# Minibinder variants against Simiate

The target was the protein Simiate from Strongyloididae.

Target sequence: MVDLRYETVVEKNYQRYEIEGYKDLCYIRHNSGVIVITLNKNHEAMNEEIVKVDWDVNKRGADKIKSNVSGKGKKGARNLFPDTKLCIITTKSDKKYPLKFGMRANCIEVNDRLENDPDLVRKHPENHGYLAIVMPTSDDKRYLPKVFKRE

Starting minibinder: GLTEEEIEDIKEDIKDNIKYIIQNIINILILMIIIEILKIQIENSGDDDDEENKERLELIDSNQNHIMMFYKIAMYLKSELIKAIKELNQ

Computed backbone of the complex, before any changes:
């Protein structure tokens, strides 16, 4: 009898991190160095239905560069800093949670499925509901960013 | 032109990108096989297996998304690999 577990394949390819002092997000690092950014499972927004993920700055700037992310005060449209705005999450009770990237990175993609299906952030945060995919911009891209702490 | 150190750095990046592209492709193939096994199990089940089949359908959906995520990473790495090869061929 073969018991094939999907979690083992995923778990072998990534490890979970948080940034000290910024607990809104989880950073899932793939073996290649690529980072999948998710809402932290312990975030207050997880306690009720999420009705909107607002990429606001993305519509004004990000569409031109096809990154779907905001870059305020940055050189190059894809170059992100810790204070760069990621999105605003709105829950059913109309509570708003602004999120920032929390790290230096180049943005590969944001999850455009969340425009039509925002509660995926809560229901499947590490699967269908991820927020963004990024690549660290550190001088040594082969190494773990120094600001990362294991969860 | 590129210095000798810059050439060696680009070659190492190419090596790493090829490695991770291959790993991602292998993981996609494994997940595709798992999905096909789950589909066969659903096809061979009886009506009494409704709870088990619900779980199998959820696993299929979850693994389809993992395939998509591995595919996106591989496409990014492919893009970076192509840039590096063009840089060496100048």
């Amino acid at each position: 009898m073969v018991d094939l577990r999907y979690e083992t394949v995923v778990e072998k390819n990534y490890q979970r991190y948080e940034i000290e002092g910024y607990k809104d997000l989880c950073y899932i690092r793939h073996n290649s160095g690529v980072i999948v950014i998710t809402l932290n499972k312990n975030h207050e927004a997880m306690n009720e239905e999420i009705v909107k993920v607002d990429w606001d700055v993305n519509k004004r700037g990000a569409d031109k560069i096809k990154s779907n992310v905001s870059g305020k005060g940055k050189k190059g449209a894809r170059n992100l800093f810790p204070d760069t705005k990621l999105c605003i999450i709105t829950t059913k009770s109309d509570k708003k949670y602004p999120l920032k990237f929390g790290m230096r990175a180049n943005c590969i993609e944001v999850n455009d499925r969340l425009e039509n299906d925002p509660d995926l952030v809560r229901k499947h945060p590490e699967n269908h509901g991820y927020l963004a995919i990024v690549m660290p911009t550190s001088d040594d891209k082969r190494y773990l960013p120094k600001v990362f702490k294991r969860e | 032109g590129l210095t000798e150190e810059e050439i060696e750095d680009i070659k190492e990046d190419i090596k790493d990108n090829i490695k991770y592209i291959i790993q991602n492709i292998i993981n996609i193939l494994i997940l595709m096989i798992i999905i096909e096994i789950l589909k066969i199990q659903i096809e061979n089940s009886g009506d009494d297996d409704d709870e088990e089949n619900k779980e199998r359908l959820e696993l299929i959906d979850s693994n389809q998304n993992h395939i998509m995520m591995f595919y996106k990473i591989a496409m990014y790495l492919k893009s970076e690999l192509i840039k590096a090869i063009k840089e060496l061929n100048q």

All structures and effects on binding were derived by comparing predicted complexes, and none was measured.

## The surface around target His30

The change I73S left computed binding about the same. In binder helix 2, Ile73 had packed against target His30 and Val34, whereas the smaller serine only grazed Val34 and Ile108. The binder shifted: its Tyr20 left target Asn31, Gln23 settled against Asn31 and Ser32, and Asn24 moved its hydrogen bond from His30 to Ser32. This rearrangement may have offset the lost packing. The starting design remained the parent sequence.

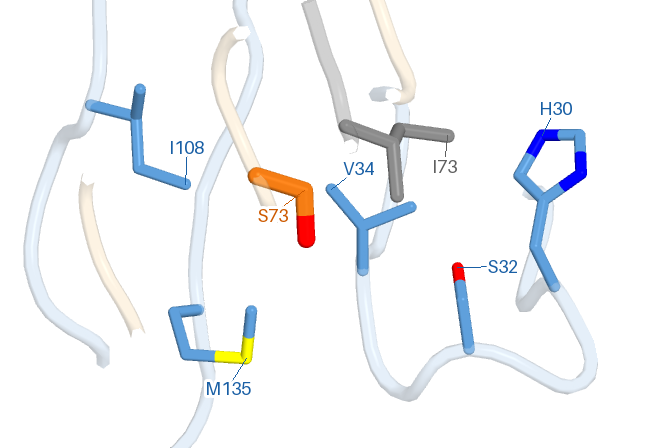
I73S near target His30, Val34 and Ile108, with the old side chain in gray, the new one in orange and target residues in blue. The close-ups each come from a single predicted structure, whose polar contacts are dashed; only those that persist from model to model count as bonds in the text.

A variant combining D61Y, F70N and I73S was predicted to impair binding severely. No reliable placement of the binder emerged. Asp61 had hydrogen-bonded to target His128, and Phe70 had rested on target Val9, Asn13 and His30. Since I73S alone was tolerated, the other changes were the likelier causes, although polar residues at both 70 and 73 may have removed too much hydrophobic surface.

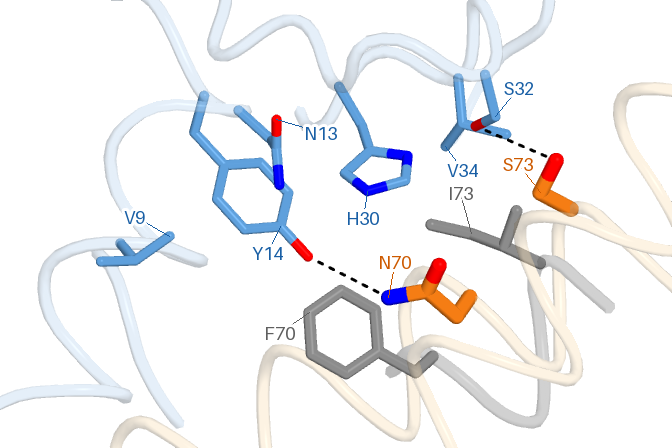
F70N and I73S near target Val9, Asn13, His30 and Val34.

## Contacts along both binder helices

With Y20L, S62W and N63W, the modelled interaction got weaker. Binder Tyr20 had lain against target Asn31 and Ser32 and hydrogen-bonded to the Asn31 backbone. Ser62 had bonded to target Asn127, while Asn63 only brushed Tyr6. Adjacent tryptophans may have crowded this region, but the binding mode was too uncertain to tell.

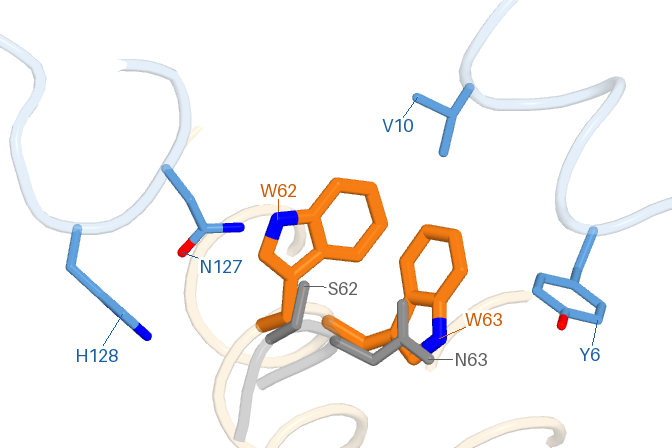
S62W and N63W near target Tyr6, Asn127 and His128.

N27Y with L38M was expected to reduce affinity. In helix 1, Asn27 had packed on target Val9 and hydrogen-bonded to Asn13; tyrosine touched both but did not make the bond. Met38 reached target Leu4, where Leu38 had lacked a stable partner, and binder Glu12 lost contact with Arg142. The extra packing may not have compensated for the missing hydrogen bond.

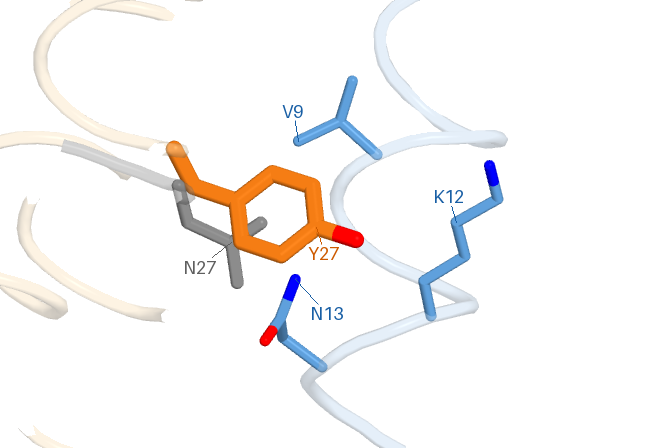
N27Y near target Val9, Lys12 and Asn13.

Computed binding fell sharply with N65D, H66I and Y76R. Binder Asn65 had hydrogen-bonded to target Asn127 and His128, and His66 had bonded to Asn127 while touching Val10. Tyr76 had covered target Val34, Ile108 and Met135, a hydrophobic patch poorly suited to a charged arginine. The complex could not be modelled with confidence, and the contribution of each change was unresolved.

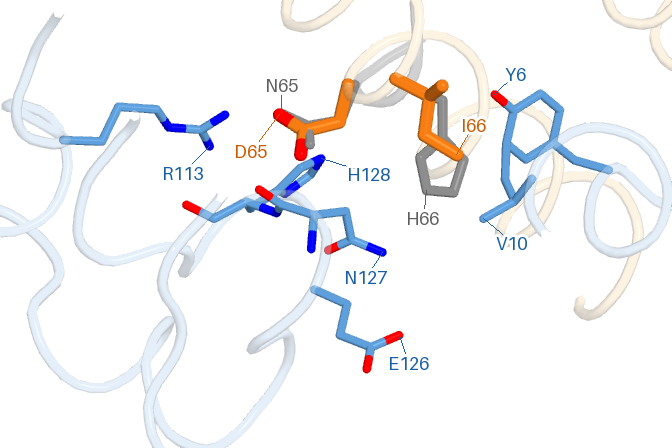
N65D and H66I near target Val10, Asn127 and His128.

F70V alone was predicted to make the binder bind more weakly, and its position on the target became uncertain. Valine probably could not span target Val9, Asn13 and His30 as the phenylalanine ring had. It is also less favorable in a helix, which may have added to the loss.

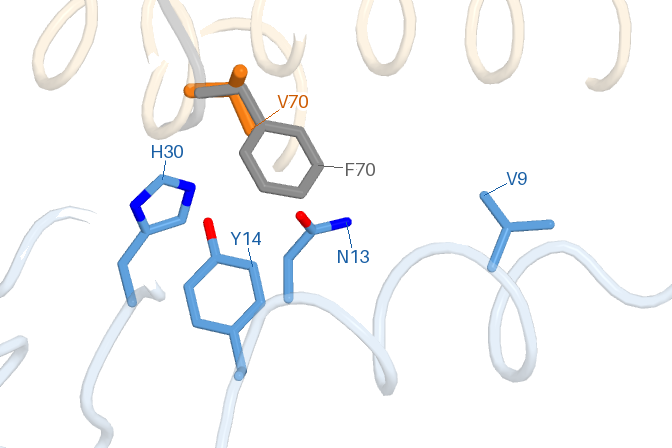
F70V near target Val9, Asn13, Tyr14 and His30.

The variant with D13F, M69R and I73M was expected to reduce affinity greatly. It yielded no dependable arrangement of the two chains. Phenylalanine could not replace the salt bridges from binder Asp13 to target Lys141 and Arg142, and arginine introduced a charge where Met69 had packed on target Val36 and Tyr130. Either could explain the loss, and the effect of Met73 beside target His30 and Val34 was not isolated.

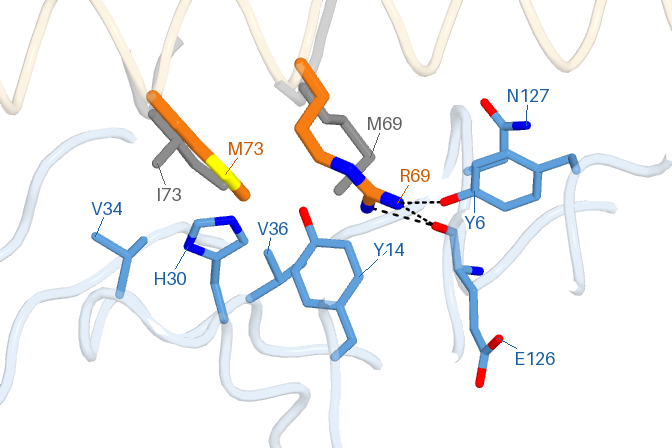
M69R and I73M near target Tyr14, His30, Val34 and Val36.

## The target's Asn127–His128 loop and neighboring surfaces

S62D was predicted to improve binding substantially. Like serine, the aspartate hydrogen-bonded to target Asn127. Elsewhere, binder Leu31 lost its packing on target Val9, and Lys72 lost its hydrogen bond to Tyr130, so the contacts did not explain the gain. One possibility is that a carboxylate is a better acceptor for this polar loop. This variant became the parent sequence.

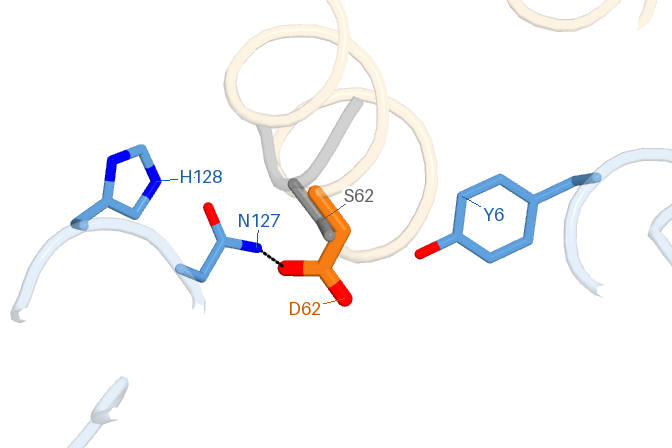
S62D near target Tyr6, Asn127 and His128.

Adding Q41E, N63I and N65L made the modelled interaction stronger. Ile63 packed on target Tyr6, giving the ring a nonpolar partner where Asn63 had made no lasting contact. Binder Leu59 also engaged Tyr6, and Leu31 returned to Val9. Leu65 stayed against target Asn127 and His128 without the asparagine's hydrogen bonds, and Glu41, like glutamine, scarcely reached target Val2. The packing around Tyr6 was a plausible source of the gain, and all three changes were carried forward.

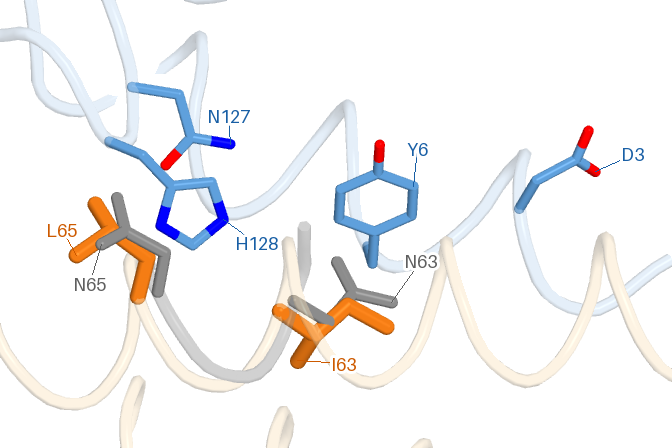
N65L and N63I near target Tyr6, Asn127 and His128.

D9E, Y20I and K83D together drove computed binding far down. Glu9 formed a salt bridge with target Arg142 in place of a backbone hydrogen bond. Asp83 paired with target Lys75, where Lys83 had had no regular partner, and binder Glu80 paired with Lys141. Ile20, however, touched only target Ser32, losing the packing and hydrogen bond that tyrosine had made with Asn31. That loss may have outweighed the new salt bridges, which were probably exposed to water.

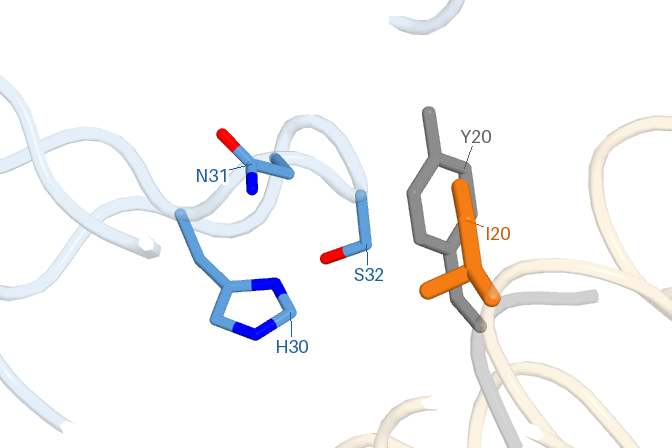
Y20I near target His30, Asn31 and Ser32.

A variant carrying D13Y, D61N and M69V was predicted to bind much more weakly, with no well-defined complex. The changes removed the charge that binder Asp13 had offered target Lys141 and Arg142, neutralized Asp61 beside His128, and shortened the side chain that had reached Val36, Tyr130 and Ile133. As before, changing positions 13 and 69 together left their separate roles unclear.

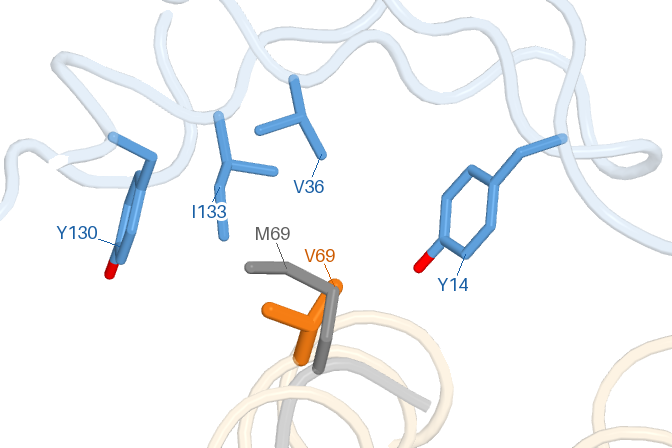
M69V near target Val36, Tyr130 and Ile133.

L38I with the reversion L65N was expected to enhance affinity. Asn65 kept the packing on target Asn127 and His128 and restored hydrogen bonds to Asn127, including its backbone. Binder Asp62 also gained a backbone hydrogen bond to Asn127. Ile38 gave up the contact that leucine had made with target Val2. The gain thus probably arose at the loop, suggesting that the earlier variant had benefited despite N65L. Both changes entered the parent sequence.

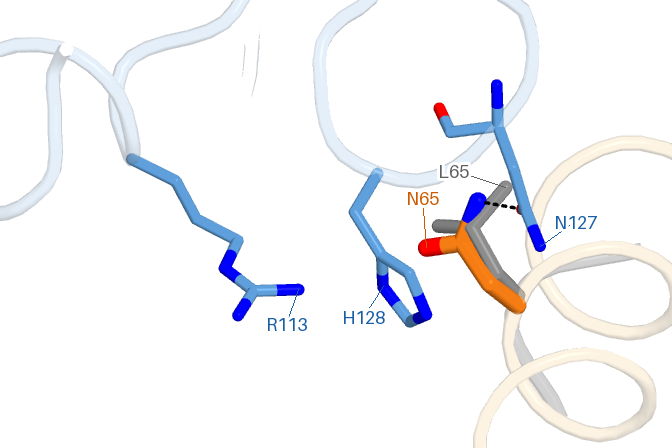
L65N near target Arg113, Asn127 and His128.

## Target Asn31, Asn13 and the flanking contacts

Y20K with N27Q was predicted to impair binding markedly. Lys20 touched target Ser32 but not Asn31, and the longer Gln27 kept the hydrogen bond to Asn13 while losing Val9. The binder shifted, gaining contacts with target Met1 and Arg5 but losing those from Asp9 and Glu12 to Arg142 and from Asn24 to His30. Helix 1 appeared to have lost part of its anchoring.

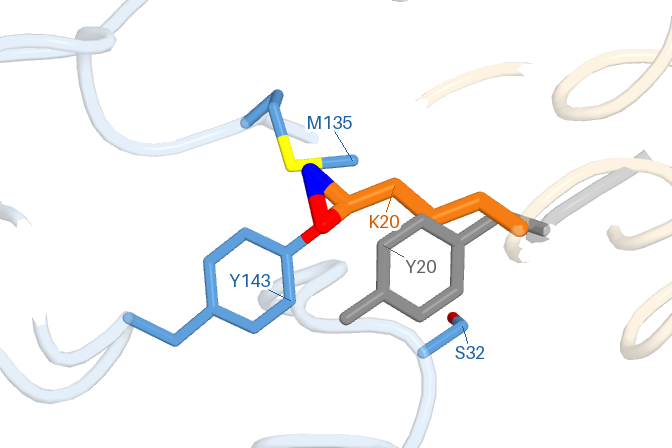
Y20K near target Ser32, Met135 and Tyr143, with the old binder superimposed on the new pose.

The modelled interaction got far weaker with Y20S, D61Y and D62N. Ser20 retained only the contact with target Ser32. Tyr61 packed on target His128 and hydrogen-bonded to Arg113 instead, while Asn62 kept the aspartate's bonds to Asn127 and His128. Although contacts with target Met1 and Arg5 appeared, binder Ile34, Met69 and Ile73 lost their packing on Tyr6, Ile133 and Tyr14, respectively. The missing ring, the removal of negative charge beside the loop, or both could have been responsible.

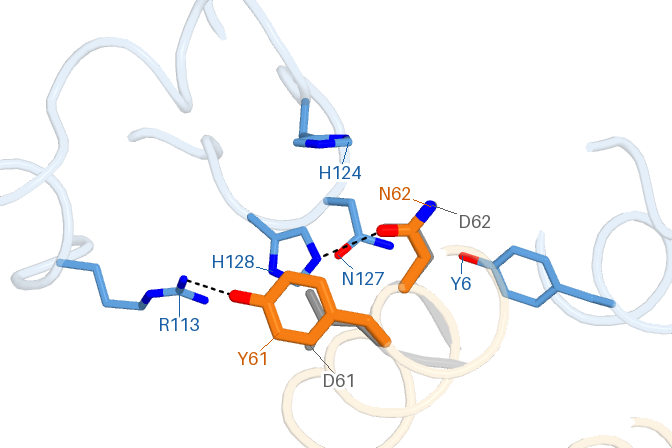
D62N and D61Y near target Arg113, Asn127 and His128.

Y20S paired with N27L was also expected to reduce affinity greatly. Ser20 again fell short of target Asn31, and Leu27 touched Asn13 without bonding to it or reaching Val9. Binder His66 gained hydrogen bonds to target Tyr6 and Asn127, but Asn24 lost His30, Ile34 lost Tyr6 and Phe70 lost Asn13. Tyrosine, glutamine and leucine at position 27 had each given up part of the asparagine's role, though always alongside another change.

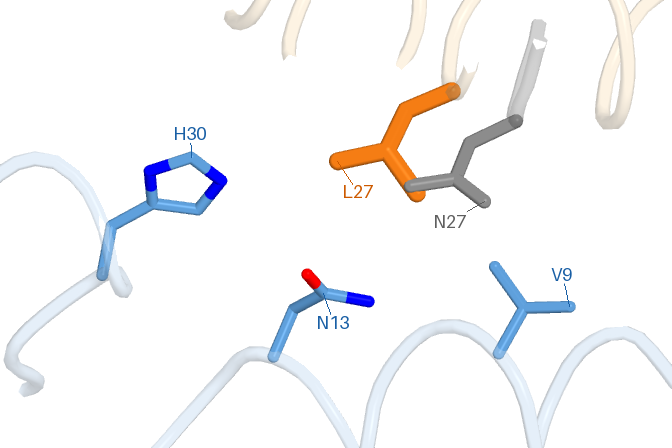
N27L near target Val9, Asn13 and His30.

Y20F left predicted affinity essentially unchanged. Phenylalanine preserved the packing on target Asn31 and Ser32 without the hydrogen bond to the Asn31 backbone. Binder Ile34 gained contact with target Arg5, and Asp9 lost its bond to Arg142. The ring therefore seemed to matter more than the hydroxyl, consistent with the weaker predictions for variants carrying leucine, isoleucine, lysine or serine here. The parent sequence kept Tyr20.

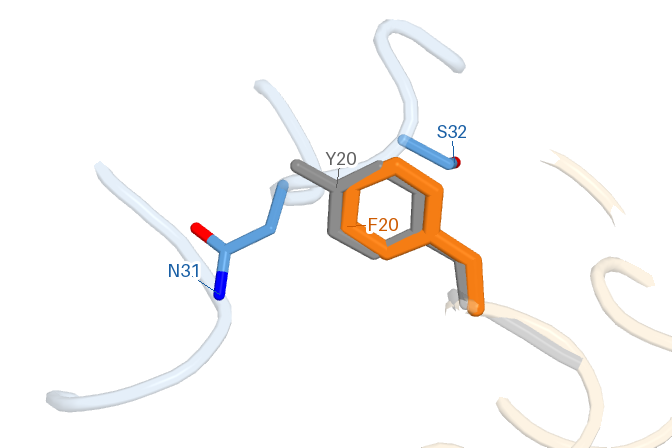
Y20F near target Asn31 and Ser32.

## The interface as a whole

The best design carried L38I, Q41E, S62D and N63I. It was predicted to bind much more tightly than the starting design, with a confidently modelled interface.

Final sequence: GLTEEEIEDIKEDIKDNIKYIIQNIINILILMIIIEIIKIEIENSGDDDDEENKERLELIDDIQNHIMMFYKIAMYLKSELIKAIKELNQ

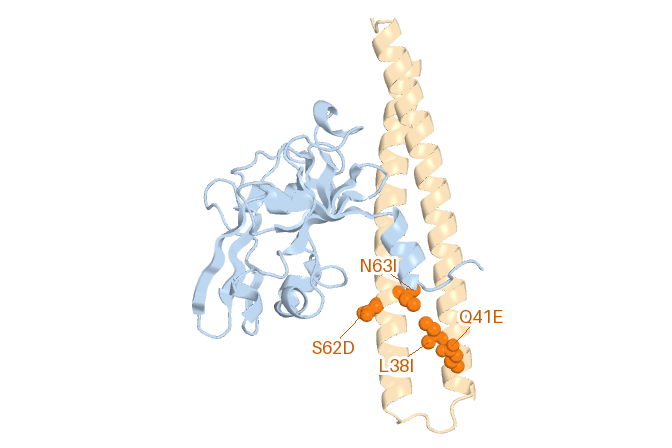
The final complex, with the target in pale blue, the binder in pale orange and side chains that differ from the start as orange spheres.

The predictions favored short polar side chains facing the target's Asn127–His128 loop, where binder Asp61, Asp62 and Asn65 supplied hydrogen bonds. Aspartate at 62 was the only gain traced to a single change. Nearby, they favored nonpolar packing on target Tyr6, provided by binder Leu31, Ile34, Leu59 and Ile63.

Along helix 2, the predictions favored a large ring at 70 against target Val10, Asn13, Tyr14 and His30. Binder Met69 and Tyr76 covered the hydrophobic strand residues Val36, Ile133, Val34, Ile108 and Met135, and Lys72 paired with target Glu109. Position 73 tolerated serine in the starting design. Along helix 1, they favored an aromatic residue at 20 against target Asn31 and Ser32, asparagine at 27 against Val9 and Asn13, and aspartate at 13 opposite Arg142.

The clearest change to avoid was shrinking Phe70. On the less direct evidence of combined changes, the predictions also disfavored removing the ring at 20, replacing Asn27, placing arginine at 69 or 76, crowding 62 and 63 with tryptophan, and neutralizing the aspartates at 13, 61 or 62. New salt bridges at the edges did not rescue predicted binding when these central contacts were lost.